Substitutions in a minibinder against a DUF2383 domain-containing protein

The target is a DUF2383 domain-containing protein, with this sequence: MNIKKSVDVLNNLIASHKDRVIAYQNAKKGFNENDLVQLFNEFEKTSNLFNEDLIFELNKINGATKENTKNHNFIDKIWGNLKMNILIKDKEEILNRLEYSEFEILKVYKNSLTNNTDFIPKKLNQILQQQQILLTNQHDKIKDLGDSMIAKSSMSF

The starting design is a 65-residue minibinder: MLSPPEAIDSFLSQASRLMRAARAGDPDALARLARLMDRLGREHPQHRPFLDRYGAKVKKRFARR

Structure prediction before any mutation:
């Protein structure tokens, strides 16, 4: 195990999921449809549950080192300064921003798994692969929703 | 250099408005969107993979008239 690479991977993913929680908390404010709000609540819950697992793995490593907390603020730039706490009421803009967010968190997983396969613990690698599978499913749901909303906007209003 | 997060935030806001203008029949909106995407990709190359995907979405929406 490379301790620095494992800590960097975990901090980056934890920060990405914190931002994803905020993104869905803000996104559901722009929608009245119960099924969409429930979908966004599911994705928020997914990120919170994934972070519990990631934080547990980070704490196992932190029992061995002190350097982990200094680097994560520079790594969470994926969403870093996207101000999703600003109220956006345009549903098309909300969905475009969610599609960007989903694209970027999957890129973080891909880079983490591709660049660090031999440097992170086997258990951590398995956790990330399982999380990536579920996140890919959720990303596809947001993409389908965005495609559907574009079709509706062309026809209604 | 770390790109300012303002660039992607500004892009997402402007692109959404141009998509609405294109739906409403503005004949220049898609050309303006293409220039906006090109500028973001040149000034912030880390966004090119997302822009390729976003461009495919735009093409799908406005193709086959």

All structures and binding outcomes here are computed predictions, not measurements.

Is it true that the K57L+R61Q mutant binds about as well as the starting design? No, it is predicted to bind far worse. In the binder's third helix, Lys57 hydrogen-bonds to target Asn96 and forms a salt bridge with Glu99, Arg61 pairs with target Glu92, and both rest against target Ile150. The mutant cannot be placed reliably on the target. Removing positive charge opposite these glutamates is a likely cause, though neither substitution is isolated.

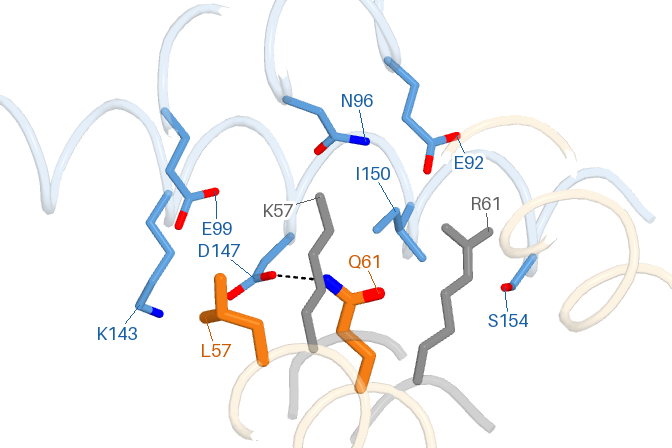
K57L and R61Q, with old side chains in gray, new ones in orange, and target residues including Glu92, Asn96, Glu99 and Ile150 in blue. Dashes in these pictures mark polar contacts in a single prediction; the text goes by what most predictions agree on, which may be fewer bonds.

Does binding go up, go down or stay flat after L12Y? Down, in the prediction. Leu12, in the binder's first helix, nestles against target Asn96, Arg97 and Tyr100. With tyrosine there is no dependable bound structure, perhaps because the larger ring does not fit among them.

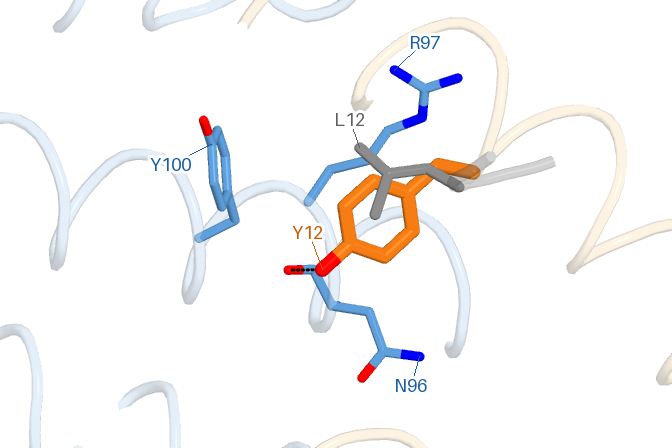
L12Y beside target Asn96, Arg97 and Tyr100.

Is the I8T+P49F mutant a stronger or a weaker binder than the best design so far? A far weaker one, as modelled. Binder Ile8, in the first helix, lies against target Tyr100, and binder Pro49, in the third, against target Phe103. The mutant's position is uncertain. Threonine offers less nonpolar surface and phenylalanine adds bulk, so either could spoil the fit to these rings.

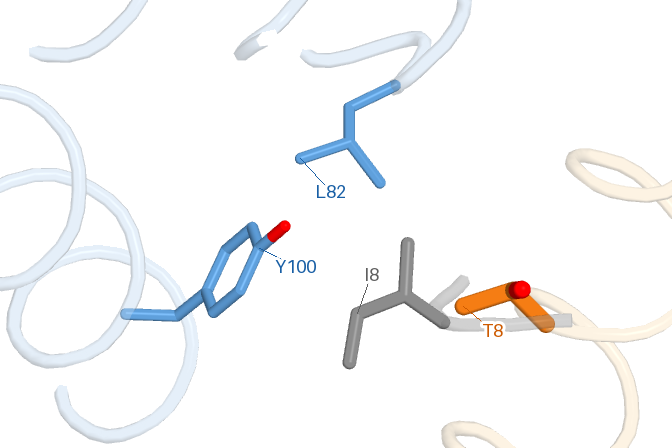
I8T, laid onto the earlier design's pose, with target Leu82 and Tyr100.

Would K60E make the binder better? Probably not; predicted binding looks about the same, and the starting design stays. Lys60, in the binder's third helix, forms a salt bridge with target Asp147, while Glu60 forms one with target Lys143. Either charge finds a partner here, which may explain the tolerance.

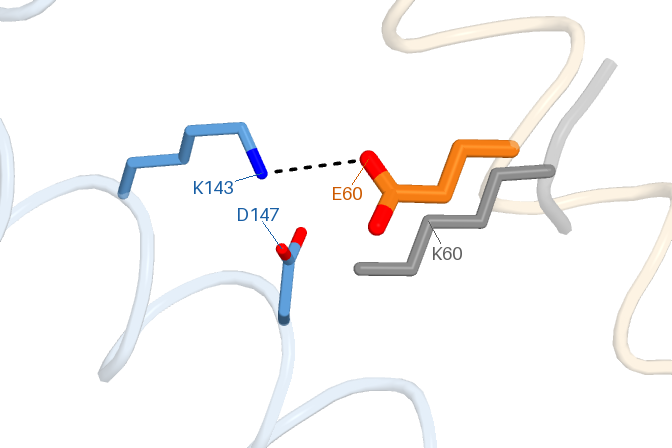
K60E with target Lys143 and Asp147.

Is P5V+L12K beneficial, detrimental or neutral? Strongly detrimental to predicted binding. Pro5, in the binder's first helix, has no lasting contact with the target, whereas Leu12 sits against target Asn96, Arg97 and Tyr100. No clear complex emerges for the mutant. A lysine beside the positive Arg97 is a plausible problem, but the valine may contribute too.

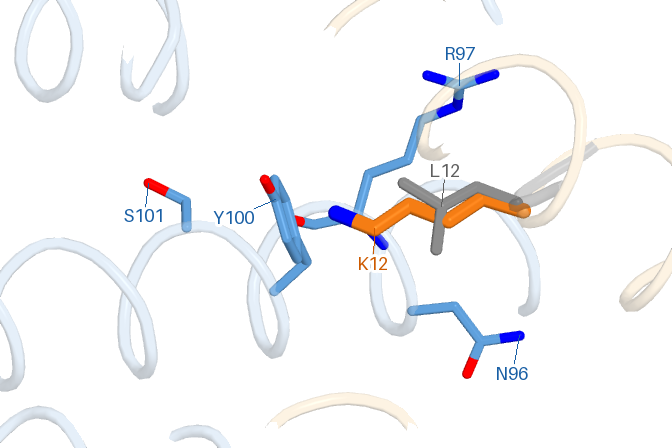
L12K, laid onto the earlier design's pose, near target Asn96, Arg97 and Tyr100.

Would you expect I8D to help this binder engage the target? No, it is predicted to hinder engagement severely. Binder Ile8 presents a nonpolar surface to target Tyr100, and the aspartate mutant has no well-defined placement. A short, charged side chain probably covers the ring poorly and is costly to take out of water.

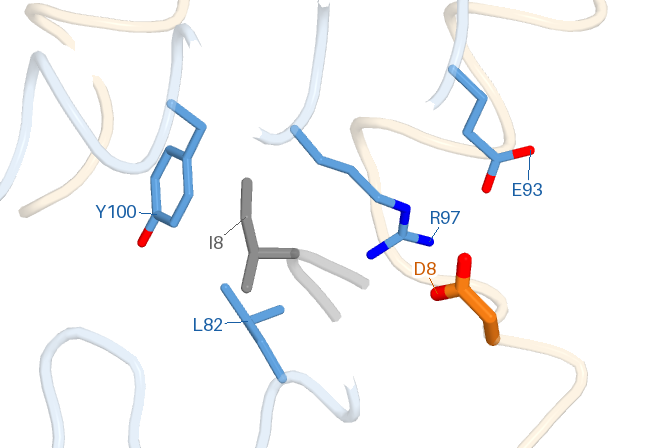
I8D, laid onto the earlier design's pose, with target Leu82, Glu93, Arg97 and Tyr100.

Is it true that S16F+H47W leaves binding about equal to that of the best design so far? No, computed binding is far worse. Ser16, in the binder's first helix, touches target Glu93 and hydrogen-bonds to Asn96, while His47, in its third, leans on target Tyr100. The mutant yields no trustworthy complex. Both new side chains are larger, and phenylalanine lacks serine's hydroxyl, so crowding or a lost hydrogen bond could be responsible.

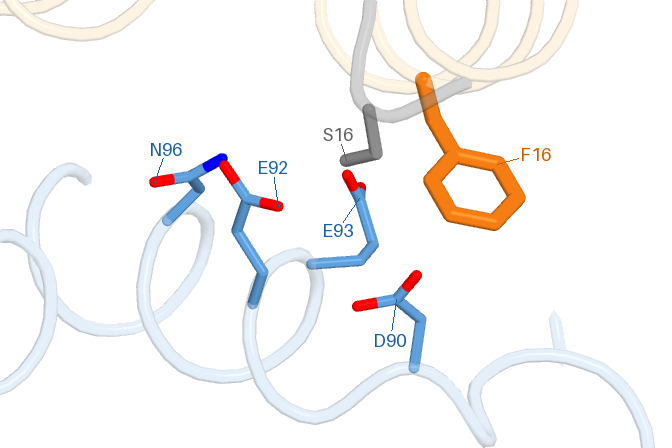
S16F near target Asp90, Glu92, Glu93 and Asn96.

Is binding up, down or flat after F50W+Y54P? Sharply down, by prediction. In the binder's third helix, Phe50 packs against target Tyr100 and Phe103, and Tyr54 touches and hydrogen-bonds to target Asn96. Where the mutant would sit is unclear. Tryptophan may crowd the aromatic patch, and proline tends to break a helix from within, but their effects cannot be separated.

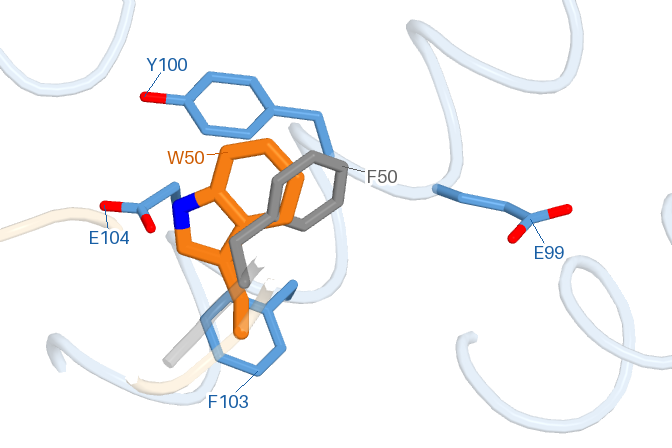
F50W, laid onto the earlier design's pose, with target Glu99, Tyr100, Phe103 and Glu104.

Does I8E give a stronger binder or a weaker one? The prediction is a much weaker one. The contact of binder Ile8 with target Tyr100 gives way to no reliable arrangement. Glutamate's longer reach does not rescue what aspartate lost, which suggests that acidic side chains cannot reproduce isoleucine's fit.

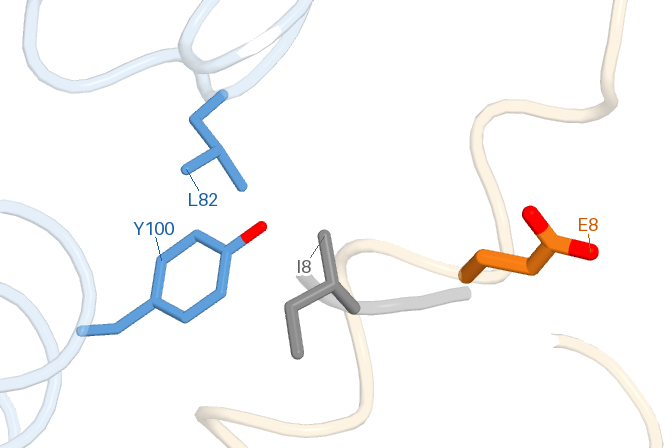
I8E, laid onto the earlier design's pose, with target Leu82 and Tyr100.

Would P4A make the binder better? Probably, yes: predicted binding improves, and this mutant becomes the best design so far. Neither proline nor alanine at this position, near the start of the binder's first helix, keeps in touch with the target, so the contacts do not explain the gain. Ala4 is carried forward.

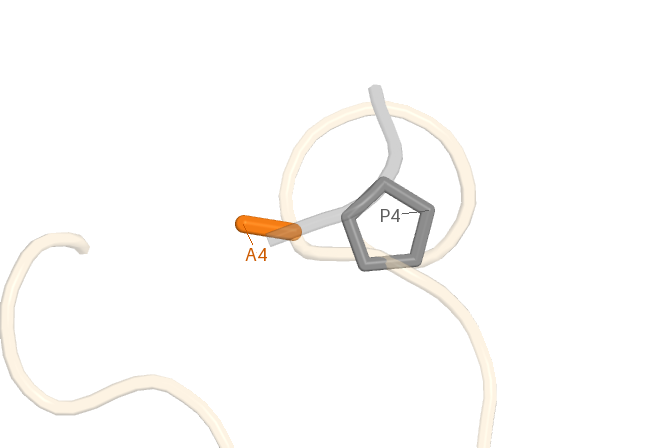
P4A, with the old binder laid onto the new pose and no target residue close enough to draw.

Would you call H47F beneficial, detrimental or neutral? Detrimental, as computed. Binder Phe47 lies against target Tyr100 as histidine does, and binder Gln46 gains a backbone hydrogen bond to target Lys107. Since the packing survives, the loss suggests that this position benefits from a polar group.

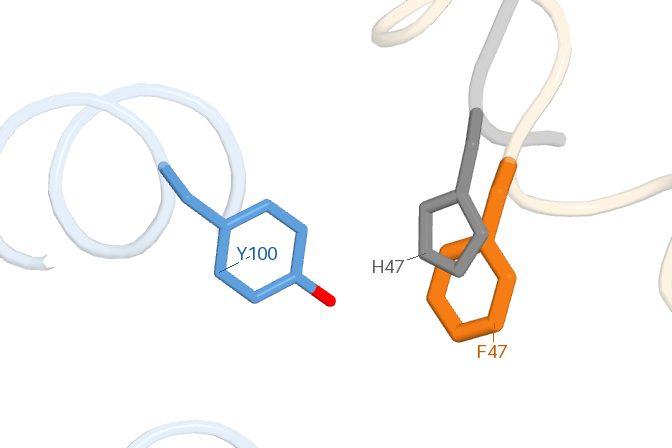
H47F beside target Tyr100.

Should M19Y+R23N help the binder engage the target? No, it is expected to hinder engagement. In the binder's first helix, Met19 only grazes target Glu92, whereas Tyr19 settles against Glu92 and Ile150, and binder Asp9 gains contact with target Asn81. However, binder Arg23's salt bridge with Glu92 disappears, leaving Asn23 just brushing Glu92 and Ile150. The lost charge pair may outweigh the added packing, though neither substitution is tested alone.

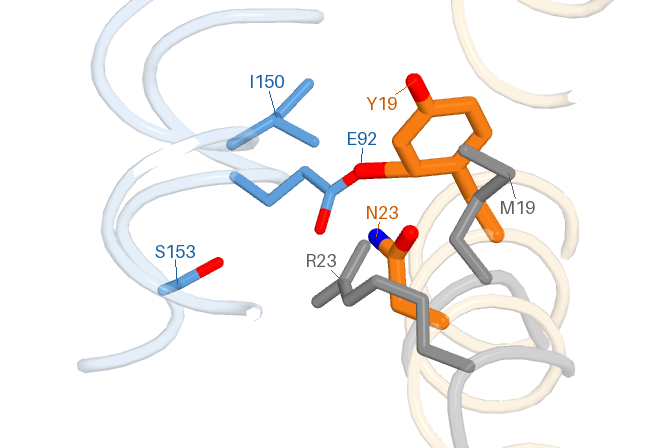
M19Y and R23N with target Glu92, Ile150 and Ser153.

Is it true that the H47G+K57L mutant and the best design so far bind about equally? No, the mutant is predicted to bind far worse, and it has no convincing bound position. Glycine removes the binder side chain that meets target Tyr100 and may loosen the third helix. Leucine cannot make binder Lys57's polar bonds to target Asn96 and Glu99. Either change, or both, could account for the drop.

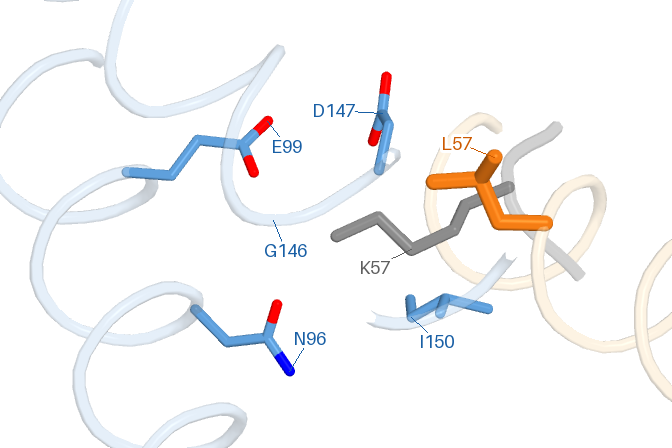
K57L near target Asn96, Glu99 and Ile150.

Does binding rise, fall or stay flat after H47E? It is predicted to rise, so Glu47 joins Ala4 in the best design so far. The glutamate keeps histidine's packing against target Tyr100, adds a hydrogen bond to it, and forms a salt bridge with target Lys107. These gains appear to outweigh the nearby negative charge of target Glu104. Elsewhere, binder Ser13, Ser16 and Arg53 gain hydrogen bonds to target Arg97, Glu93 and the Lys143 backbone, respectively. The binder gives up Asp9's backbone hydrogen bond to target Arg97, Leu12's contact with target Asn96 and Arg20's salt bridge with target Asp90.

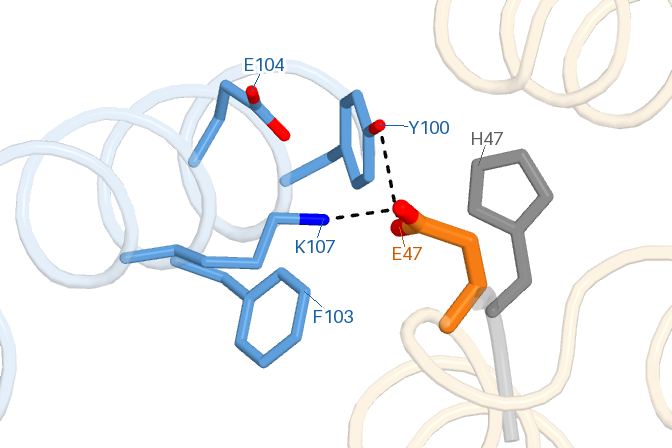
H47E with target Tyr100, Phe103, Glu104 and Lys107.

Which better describes the I8L mutant, a stronger binder or a weaker one? A far weaker one, by prediction. Unlike isoleucine, binder Leu8 does not stay against target Tyr100, and the binder shifts. Its Arg20 reaches target Asn85 and Ile88, and its Arg53 meets target Phe103, but Asp9 and Ser13 lose their bonds to target Arg97, and Glu47 its hydrogen bond to Tyr100. Leucine is also nonpolar, so position 8 seems to need isoleucine's shape as well as its hydrophobicity.

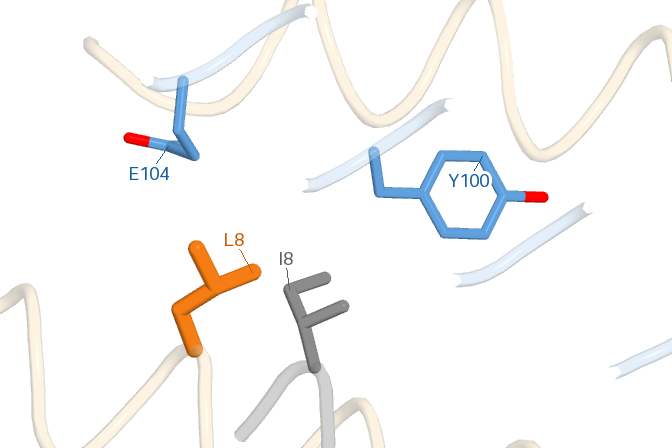
I8L with target Tyr100 and Glu104.

Would K57N improve the binder? Probably not; modelled binding looks worse. Binder Lys57 engages target Asn96, Glu99 and Ile150, while the shorter, neutral Asn57 hydrogen-bonds to Glu99 and touches target Lys143. The binder moves, and its Asp9, Arg20 and Arg23 regain bonds to target Arg97, Asp90 and Glu92, while its Ser13, Ser16 and Glu47 lose theirs to target Arg97, Glu93 and Lys107. Lysine's reach and charge probably help hold the helices in place on the target.

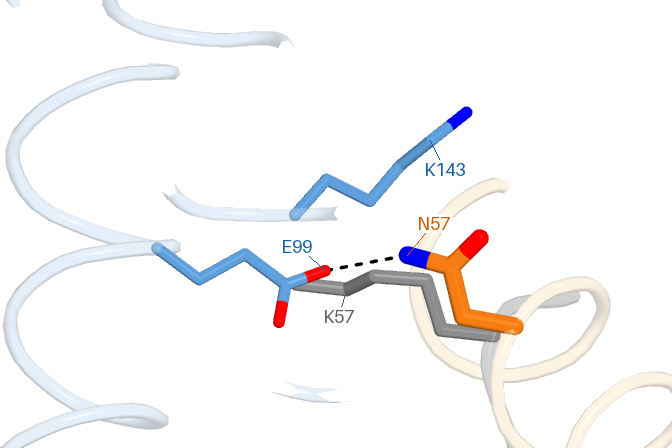
K57N, with the old binder laid onto the new pose, near target Glu99 and Lys143.

Is D9S+M37L best described as beneficial, detrimental or neutral? Highly beneficial in the prediction, and both substitutions are carried forward. In the binder's first helix, Asp9's salt bridge with target Arg97 gives way to side-chain and backbone hydrogen bonds from Ser9. Binder Pro5 now touches target Lys77, Glu6 forms a salt bridge with that lysine, and Leu12 returns to target Asn96. The smaller serine may let the helix seat better. Neither Met37 nor Leu37, in the binder's second helix, holds a target contact, but an indirect effect is possible, so the credit belongs to the pair.

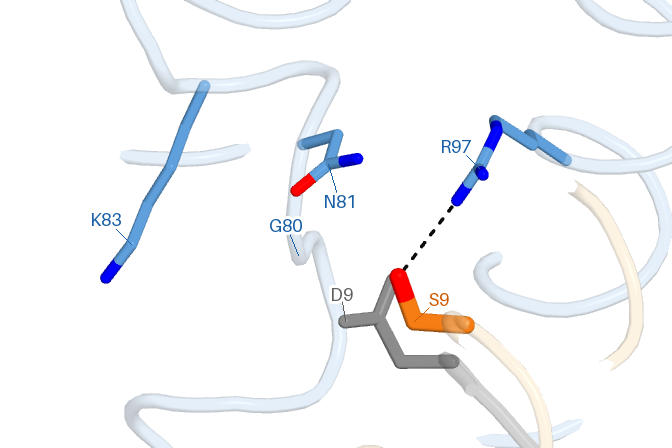
D9S with target Gly80, Asn81, Lys83 and Arg97.

Would you expect E47F to help the binder engage the target? No, it is predicted to hinder engagement greatly. Binder Phe47 still rests on target Tyr100 but lacks glutamate's hydrogen bond to it and the salt bridge with target Lys107. Binder Leu12 gains contact with Tyr100, while Arg53 and Lys60 lose their packing against target Glu99 and Ile150, respectively. As with H47F, packing alone seems a poor replacement for a polar side chain here.

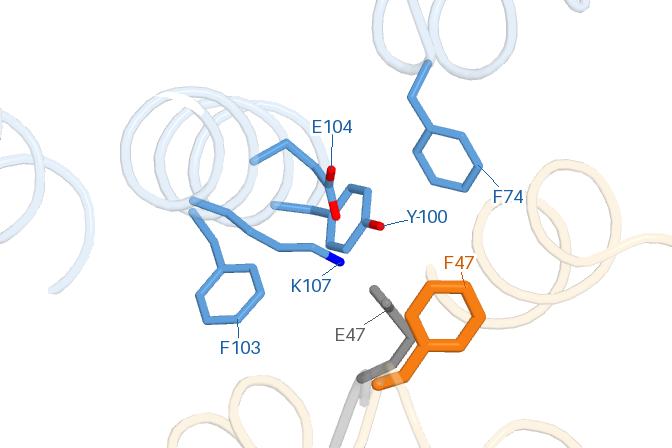
E47F with target Phe74, Tyr100, Phe103, Glu104 and Lys107.

The best design overall is P4A+D9S+M37L+H47E, with a confidently modelled interface and far better predicted binding than the start: MLSAPEAISSFLSQASRLMRAARAGDPDALARLARLLDRLGREHPQERPFLDRYGAKVKKRFARR

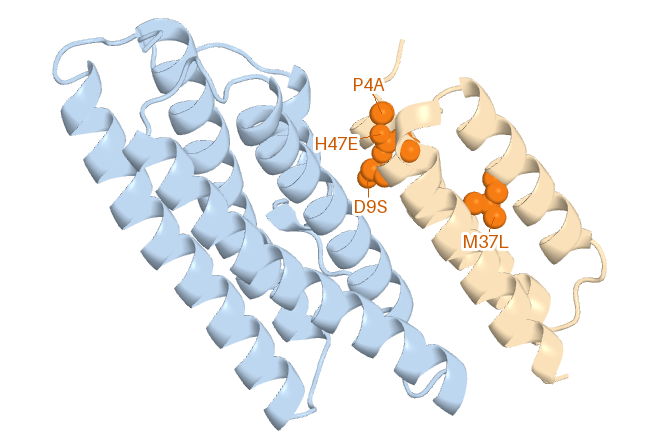
The final complex, with the target in pale blue, the binder in pale orange and side chains that differ from the start as orange spheres.

The predictions favor a binder whose first and third helices fit closely around target Tyr100 and Phe103. That means isoleucine at binder position 8 and leucine at 12, with Pro49 and Phe50 completing the patch, although these last two are changed only alongside other substitutions. Around it, they favor Glu47 for target Tyr100 and Lys107, the long, positive Lys57 for target Asn96 and Glu99, and small hydrogen-bonding serines at 9, 13 and 16 for target Arg97 and Glu93. Binder arginines at 20, 23, 53 and 61 complement the target's acidic Asp90, Glu92, Glu99 and Asp147. Position 60 accepts lysine or glutamate in the starting design, Ala4 helps without a lasting contact, and Ser9 is supported only together with Leu37. The predictions argue against acidic residues or even leucine at 8, tyrosine at 12, phenylalanine at 47 and asparagine at 57. Less directly, the paired substitutions caution against stripping positive charge from opposite the target's glutamates, enlarging closely packed side chains, or introducing proline or glycine into the third helix.